The target is a MalT-like TPR region domain-containing protein from Chloroflexota.

Target sequence: MTEEKTYTLSQAQLYFAVDFHGKTWEMLEKKVRTPDENERMLDYAHASLAHWRAAGTEVRHQRGEWTLARVYAVLGEGQLALYHAQRCLQLLEGGRAEMEDFDFAFAYEALARAHAVNGNRTEARKFIDMAQKAGEAIKEKDEREVFFAEFNGGEWKGMK

Starting binder sequence: LAEALDQDDPDAPLEERRRRQYQIVIDEVRGIPLTDPDDIVIKDPFIDILQNRLADPAFGDPDDPDEDPAERVARVRRMLLMFYLFLMKGLGR

Co-folded model of the target and the binder:
């Protein structure tokens, strides 16, 4: 007889939020995706976000919005990327004490990248500058290094 | 964690180097002392995902023969750190 795990409904939401979050990142890591893989990546990101909205903290909710903004940016959907990047920042500005410089740096990065994908050079430069400053304020070395690794990579449409 | 992921054997086969990156993250996360049931629920699927990936004989996409192996390992490292930080940052405090 194998020991069976049971979860409350709230815990099950958290489990699936994490499960789909991981599946999203495995798709994002790929250099090249088929159309089917792009569709699945988007499904995973939305599913993860829906579960964070149901049972997660606001910190994880806004990180879920960031992830979806990145997914849309990678897919070339600049208007949808901007929508979710804006939701990410709105949650942070209305947020709790647990929102850190790490979270703000990535929110500005998402806005910058969404504007770059949309061809909005002025707005992209504005948020690039804001992301640079917020990234420099991150106190934990490993977090700062990861931020700049992400910020310095990817598609910027010549605006960075 | 980032320091642990820098311990890479460039003489090993590229797939083995990638798999080792996943295992390092699993071992590090298993060592995080968590008591809150909600935190434990978050940790469990994180580990399960990485373990299921290691068990998959098709372990990710085929390597691009034109990509520098060091760049491939760096990309995997970055993905793992992002996955880890976006999920685990703040737990166990």

All structures and binding effects described here, however plausible, are computed predictions rather than measurements.

The first variant makes the edit A2S in the binder's first helix, where Ala2 rests against the target's Asp142. Predicted affinity holds level. Serine adds hydrogen bonds to target Asp142 and Glu145, but these may only replace bonds otherwise made with water. The starting design remains the reference, the best design so far, which is replaced only when a variant improves on it.

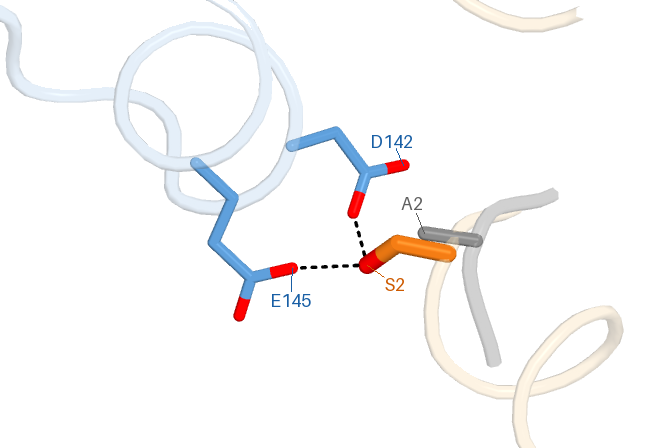
A2S beside target Asp142 and Glu145, with the old side chain in gray, the new one in orange and target residues in blue. Only one of the repeated predictions is pictured each time, with dashes for its possible hydrogen bonds; the text counts only contacts that most of the models share.

R75Y changes a helix 4 arginine that forms a salt bridge with target Glu29, bonds to its backbone and leans on Lys31. The edit is computed to be neutral. Tyrosine stays against both residues and bonds to the backbone of target Leu28. Binder Arg18 and Tyr22 now engage Glu29, while a binder loop loses its salt bridges to target Lys30 and Lys31, so gains and losses may cancel.

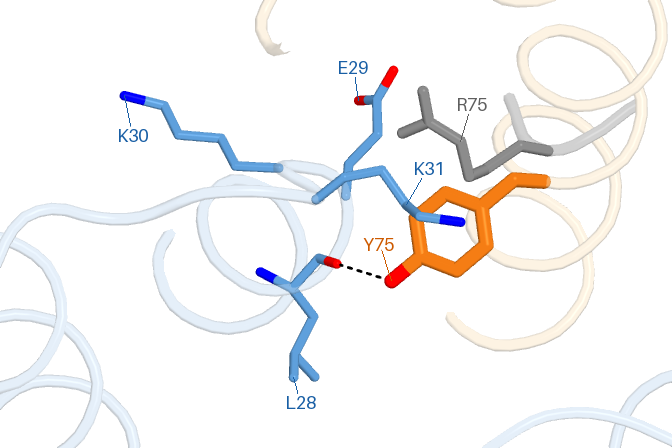
R75Y with target Leu28, Glu29, Lys30 and Lys31.

The next variant combines N52R and R78Q. Asn52, in helix 3, has no lasting target contact; Arg78, in helix 4, lies against target Ala149 and pairs with Glu150. Predicted affinity rises, and both edits enter the reference. Arg52 forms a salt bridge with target Asp19, while Gln78 hydrogen-bonds to Glu150 and the backbone of target Val146. Either the new charge pair or the shorter, neutral amide could be responsible; this variant alone cannot separate them.

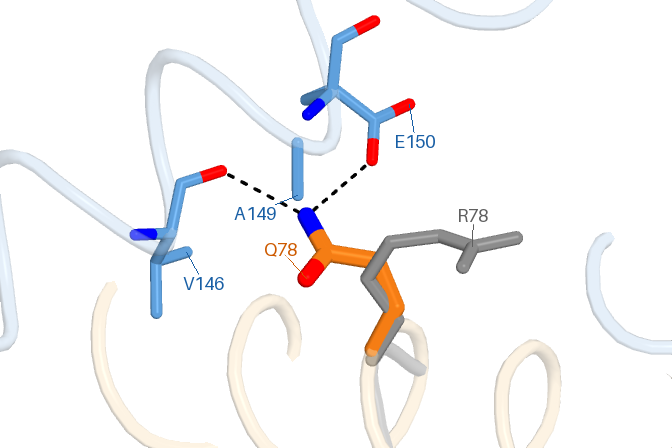
R78Q with target Val146, Ala149 and Glu150.

P45A replaces a helix 3 proline that sits against target Tyr15, Val18 and Asp19. The edit is computed to be favorable and is carried forward. Alanine keeps the Tyr15 and Val18 contacts, and binder Asp48 settles against Tyr15. Since alanine finds no new partner, the benefit probably lies in the backbone: it restores the amide hydrogen that proline lacks and suits a helix better.

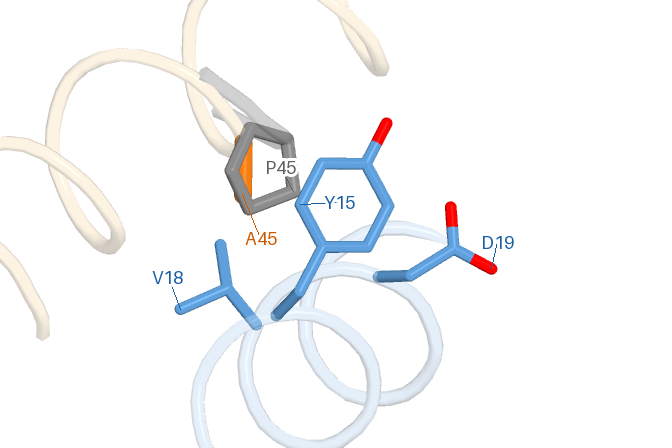
P45A with target Tyr15, Val18 and Asp19.

R53E and L81P come together. Binder Arg53 pairs with target Glu26, and binder Leu81 touches target Val146. Predicted affinity is essentially unchanged, so neither is kept. Glu53 sits near the like charges of target Glu26 and Glu29, Pro81 only grazes Val146, and binder Gln78 loses its hydrogen bonds. These look like liabilities, and the contacts do not explain why they are tolerated.

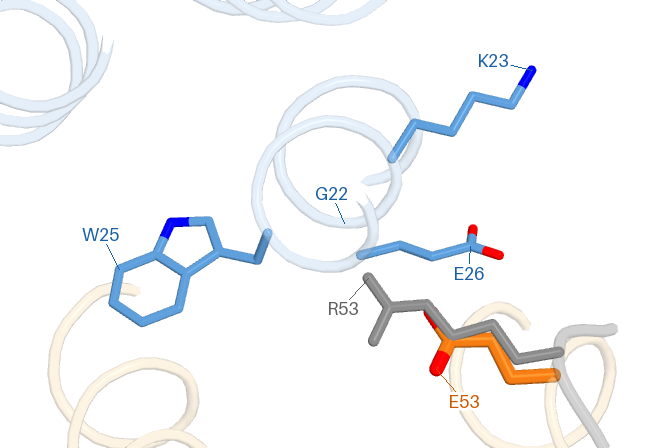
R53E with target Gly22, Lys23, Trp25 and Glu26.

M88D alters a methionine at the end of helix 4 that only brushes target Arg60. It is computed to make no real difference. Aspartate finds no steady partner, and binder Lys89 loses its backbone bond to Arg60. Position 88 seems too peripheral for its chemistry to matter much.

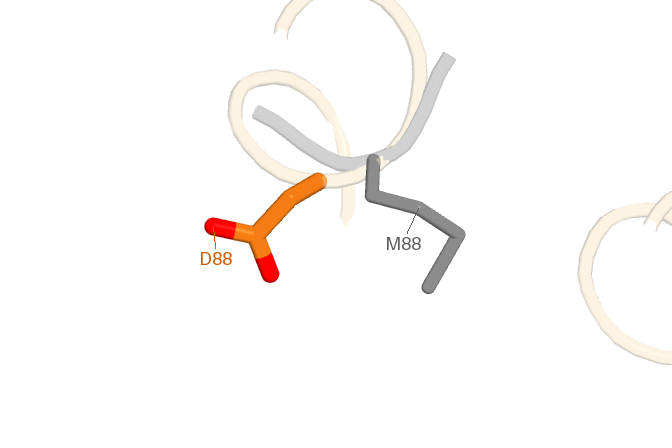
M88D, with no target residue near enough to be drawn.

Q51E is paired with K89R. Gln51 makes no regular target contact, whereas Lys89, just beyond helix 4, bridges to target Glu100 and Glu143, touches Phe102 and bonds through its backbone to Arg60 and Arg63. Predicted affinity stays where it was. Glu51 remains unengaged, and Arg89 preserves the salt bridges, though it approaches the positive Arg63 and drops the Arg60 bond. It appears to be a largely equivalent replacement.

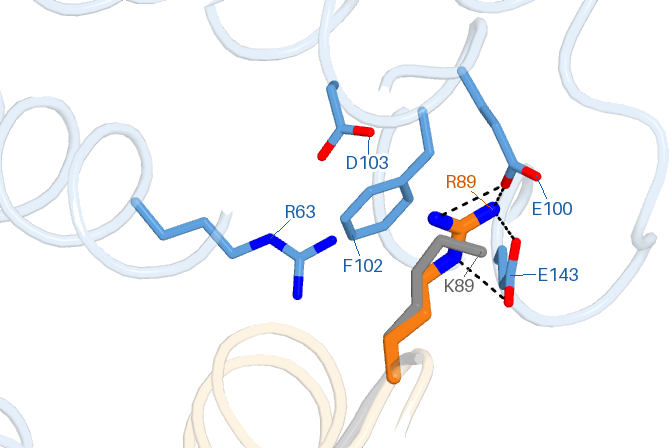
K89R with target Arg63, Glu100, Phe102 and Glu143.

Y22F and R52Y change two polar contacts: Tyr22, in binder helix 2, bonds to target Glu29, and Arg52 engages target Tyr15 and Asp19. The pair is computed to be neutral. Neither new ring holds on to the target, although binder Asp61 regains a salt bridge with target Lys30. The lost interactions are apparently modest or readily offset.

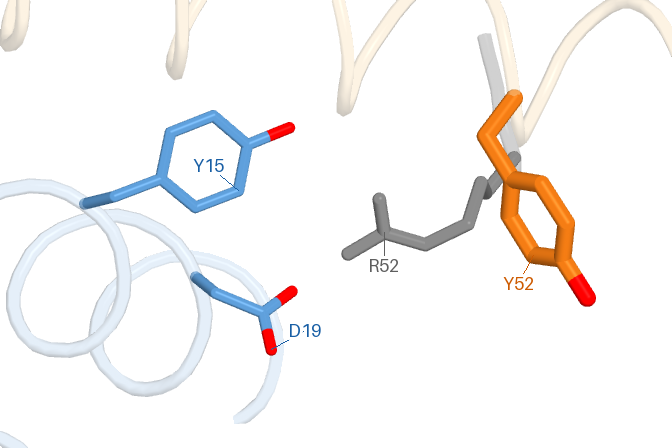
R52Y with target Tyr15 and Asp19.

R52N, on its own, returns the arginine that reaches target Tyr15 and Asp19 to the starting asparagine. There is no appreciable shift in predicted affinity, and the reference retains Arg52. Asn52 gives up both interactions, which suggests that the earlier gain from N52R with R78Q owes more to Gln78.

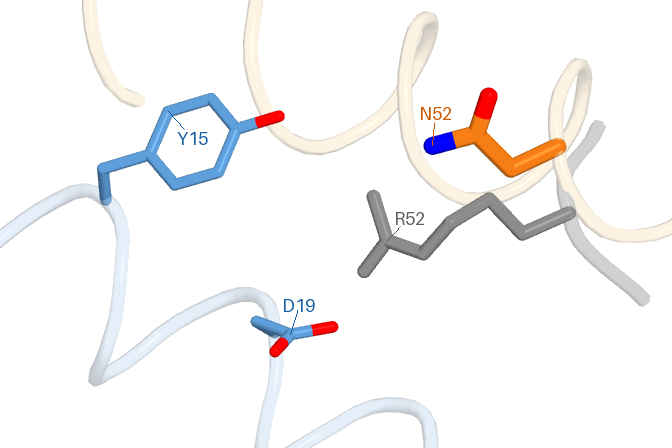
R52N with target Tyr15 and Asp19.

F83R replaces a helix 4 ring lying over target His21, Gly22 and Trp25. Predicted affinity rises, making this variant the reference. Arginine covers the same residues and adds a salt bridge to target Glu26, which also accepts a hydrogen bond from binder Tyr22. A long, flexible chain may fit this surface better than a rigid ring, with the charge as a possible extra.

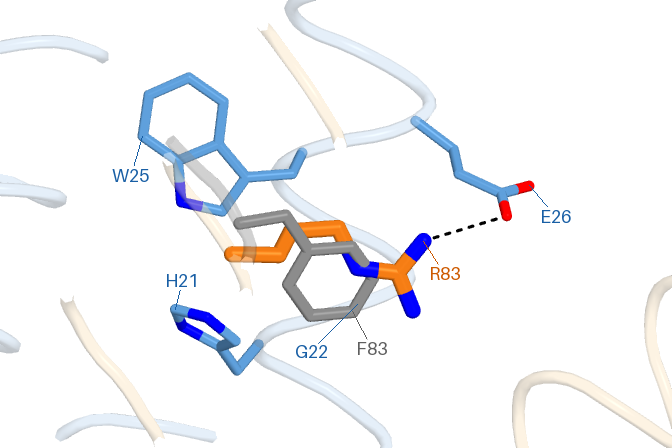
F83R with target His21, Gly22, Trp25 and Glu26.

I49A and R83M follow. Binder Ile49 contacts target Val18 and Asp19, while Arg83 spans target His21, Gly22, Trp25 and Glu26. The combination is computed to be neutral and is not kept. Ala49 scarcely reaches Asp19, and Met83 retains only Gly22 and Trp25, while binder Val41 and Asp48 regain contact with target Tyr15. Unless the edits compensate for each other, a flexible chain at position 83 seems to matter more than the salt bridge.

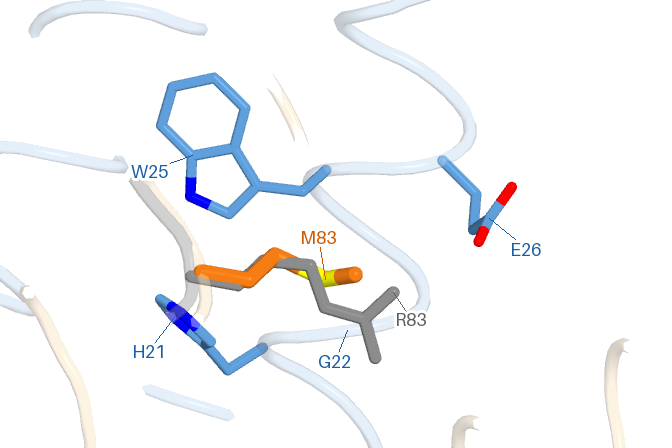
R83M with target His21, Gly22, Trp25 and Glu26.

Another variant joins A45L with M79H. Ala45 faces target Tyr15 and Val18, and Met79, in helix 4, lies on target Trp25 and Glu29. Predicted affinity falls, and the reference stands. Leu45 extends to target Leu14, and His79 adds target Leu28 and a bond to the Glu29 backbone. However, binder Val41 loses target Gln11, and binder Asp48 its bond to Tyr15. Leucine may crowd helix 3, or histidine may suit Trp25 less well than methionine; neither effect is isolated.

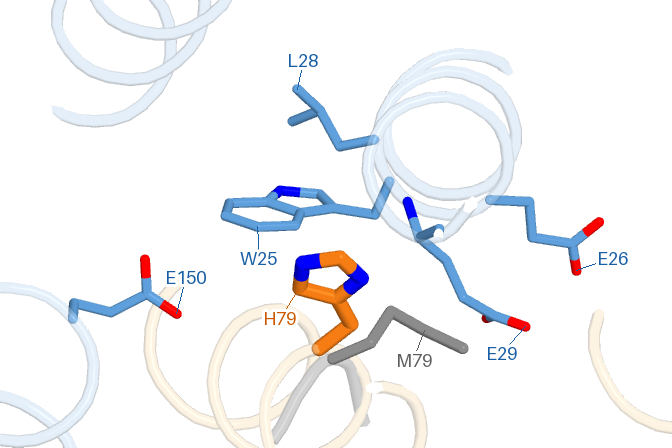
M79H with target Trp25, Leu28 and Glu29.

R52N appears again, now with L85M. Arg52 engages target Tyr15 and Asp19; Leu85 sits among target Phe102, Glu143 and Val146, with a backbone bond to Arg63. Predicted affinity is about the same. Asn52 again disengages, and Met85 lacks the backbone bond but covers the same surface, suggesting that either hydrophobic chain can serve.

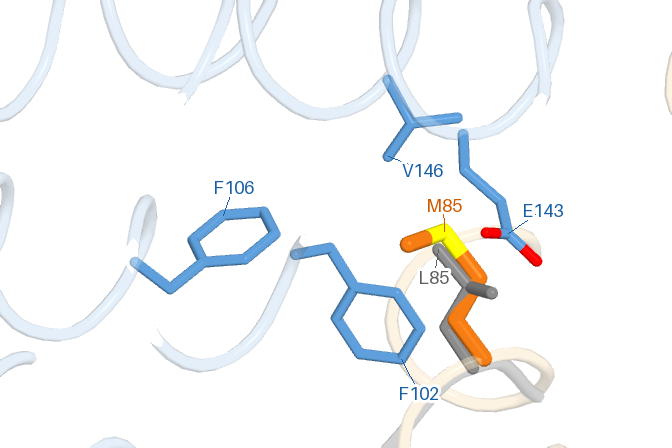
L85M with target Phe102, Phe106, Glu143 and Val146.

M82S changes a helix 4 methionine surrounded by target Trp25, Trp66, Phe106, Val146 and Glu150. The edit is computed to be unfavorable and is dropped. Serine hardly reaches Val146 and Glu150 and loses the aromatic rings altogether, while neighboring binder Arg83 slips off target His21. A short polar side chain probably leaves this largely hydrophobic pocket unfilled.

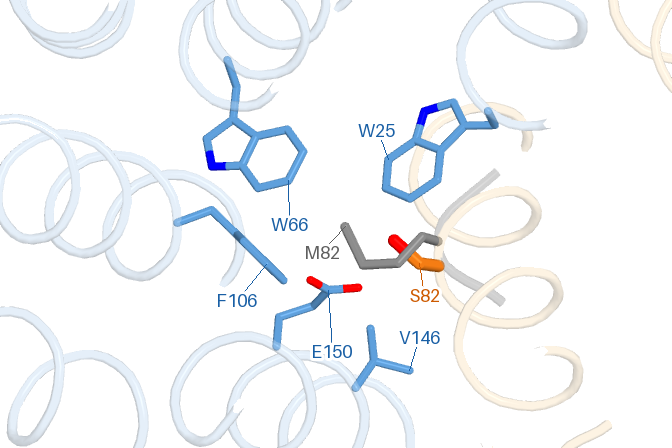
M82S with target Trp25, Trp66, Phe106, Val146 and Glu150.

D63N alters a binder loop aspartate that lies near target Glu29, another negative charge. Predicted affinity holds steady. Asparagine removes that repulsion, touches target Lys30 and bonds to the backbone of Lys31 and Val32. Such bonds may earn little in a loop that is presumably mobile and solvated.

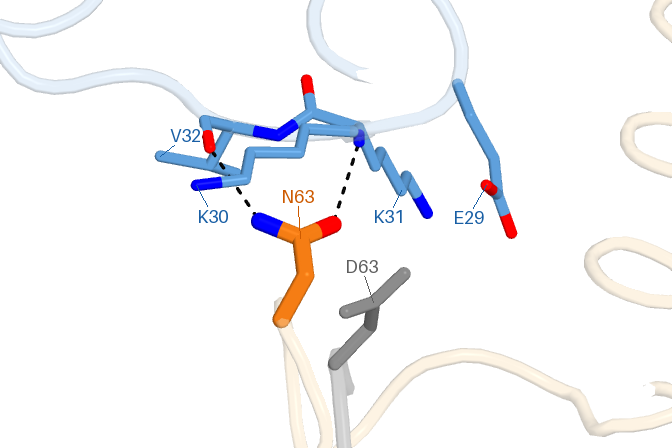
D63N with target Glu29, Lys30, Lys31 and Val32.

K89E reverses the charge of the lysine that, in this reference, pairs with target Glu143, touches Glu100 and Phe102, and makes backbone bonds to Arg60 and Arg63. The reversal is computed to be neutral. Glu89 sits close to both target glutamates but keeps the backbone bonds and the Phe102 contact. Those features may matter more than charge, and the nearby target arginines may soften the repulsion.

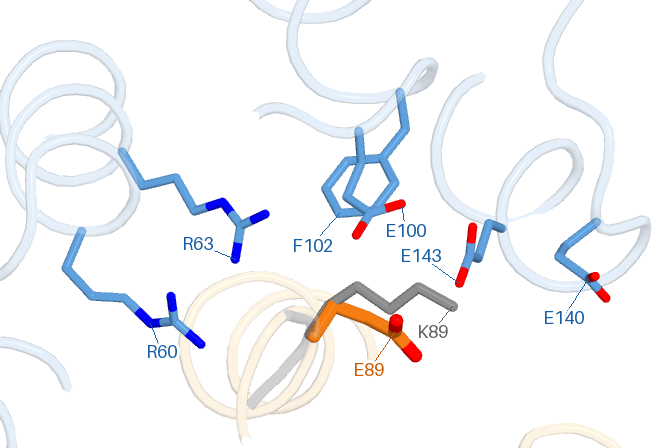
K89E with target Arg60, Arg63, Glu100, Phe102 and Glu143.

The best design overall carries P45A, N52R, R78Q and F83R. Its predicted affinity is far above that of the start, and its interface is modelled with confidence.

Final binder sequence: LAEALDQDDPDAPLEERRRRQYQIVIDEVRGIPLTDPDDIVIKDAFIDILQRRLADPAFGDPDDPDEDPAERVARVRQMLLMRYLFLMKGLGR

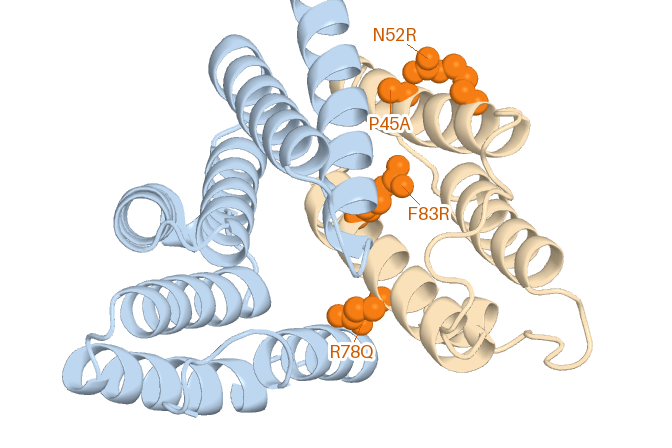
The final complex, with the target in pale blue, the binder in pale orange and side chains that differ from the start as orange spheres.

The predictions favor a binder that lays helix 4 across the target's aromatic surface. Position 82 wants a long hydrophobic chain, such as methionine, reaching target Trp25, Trp66 and Phe106. Binder Phe86 and Leu87 extend that core, though neither is varied here, and leucine or methionine appears to serve at 85. Position 83 prefers a flexible chain to phenylalanine, with arginine best supported and methionine plausible. At 78, glutamine bonding to target Val146 and Glu150 is probably preferable to arginine. Helix 3 covers target Tyr15 and Val18, and does best with a small, helix-friendly alanine at 45.

The changes to avoid are a small polar residue at binder position 82, proline at 45, and the combination of Leu45 with His79. The polar contacts and charges tried at binder positions 2, 52, 53, 63, 75, 88 and 89 appear to count for little, so the predictions favor getting the core to fit before adding hydrogen bonds or salt bridges around its edge.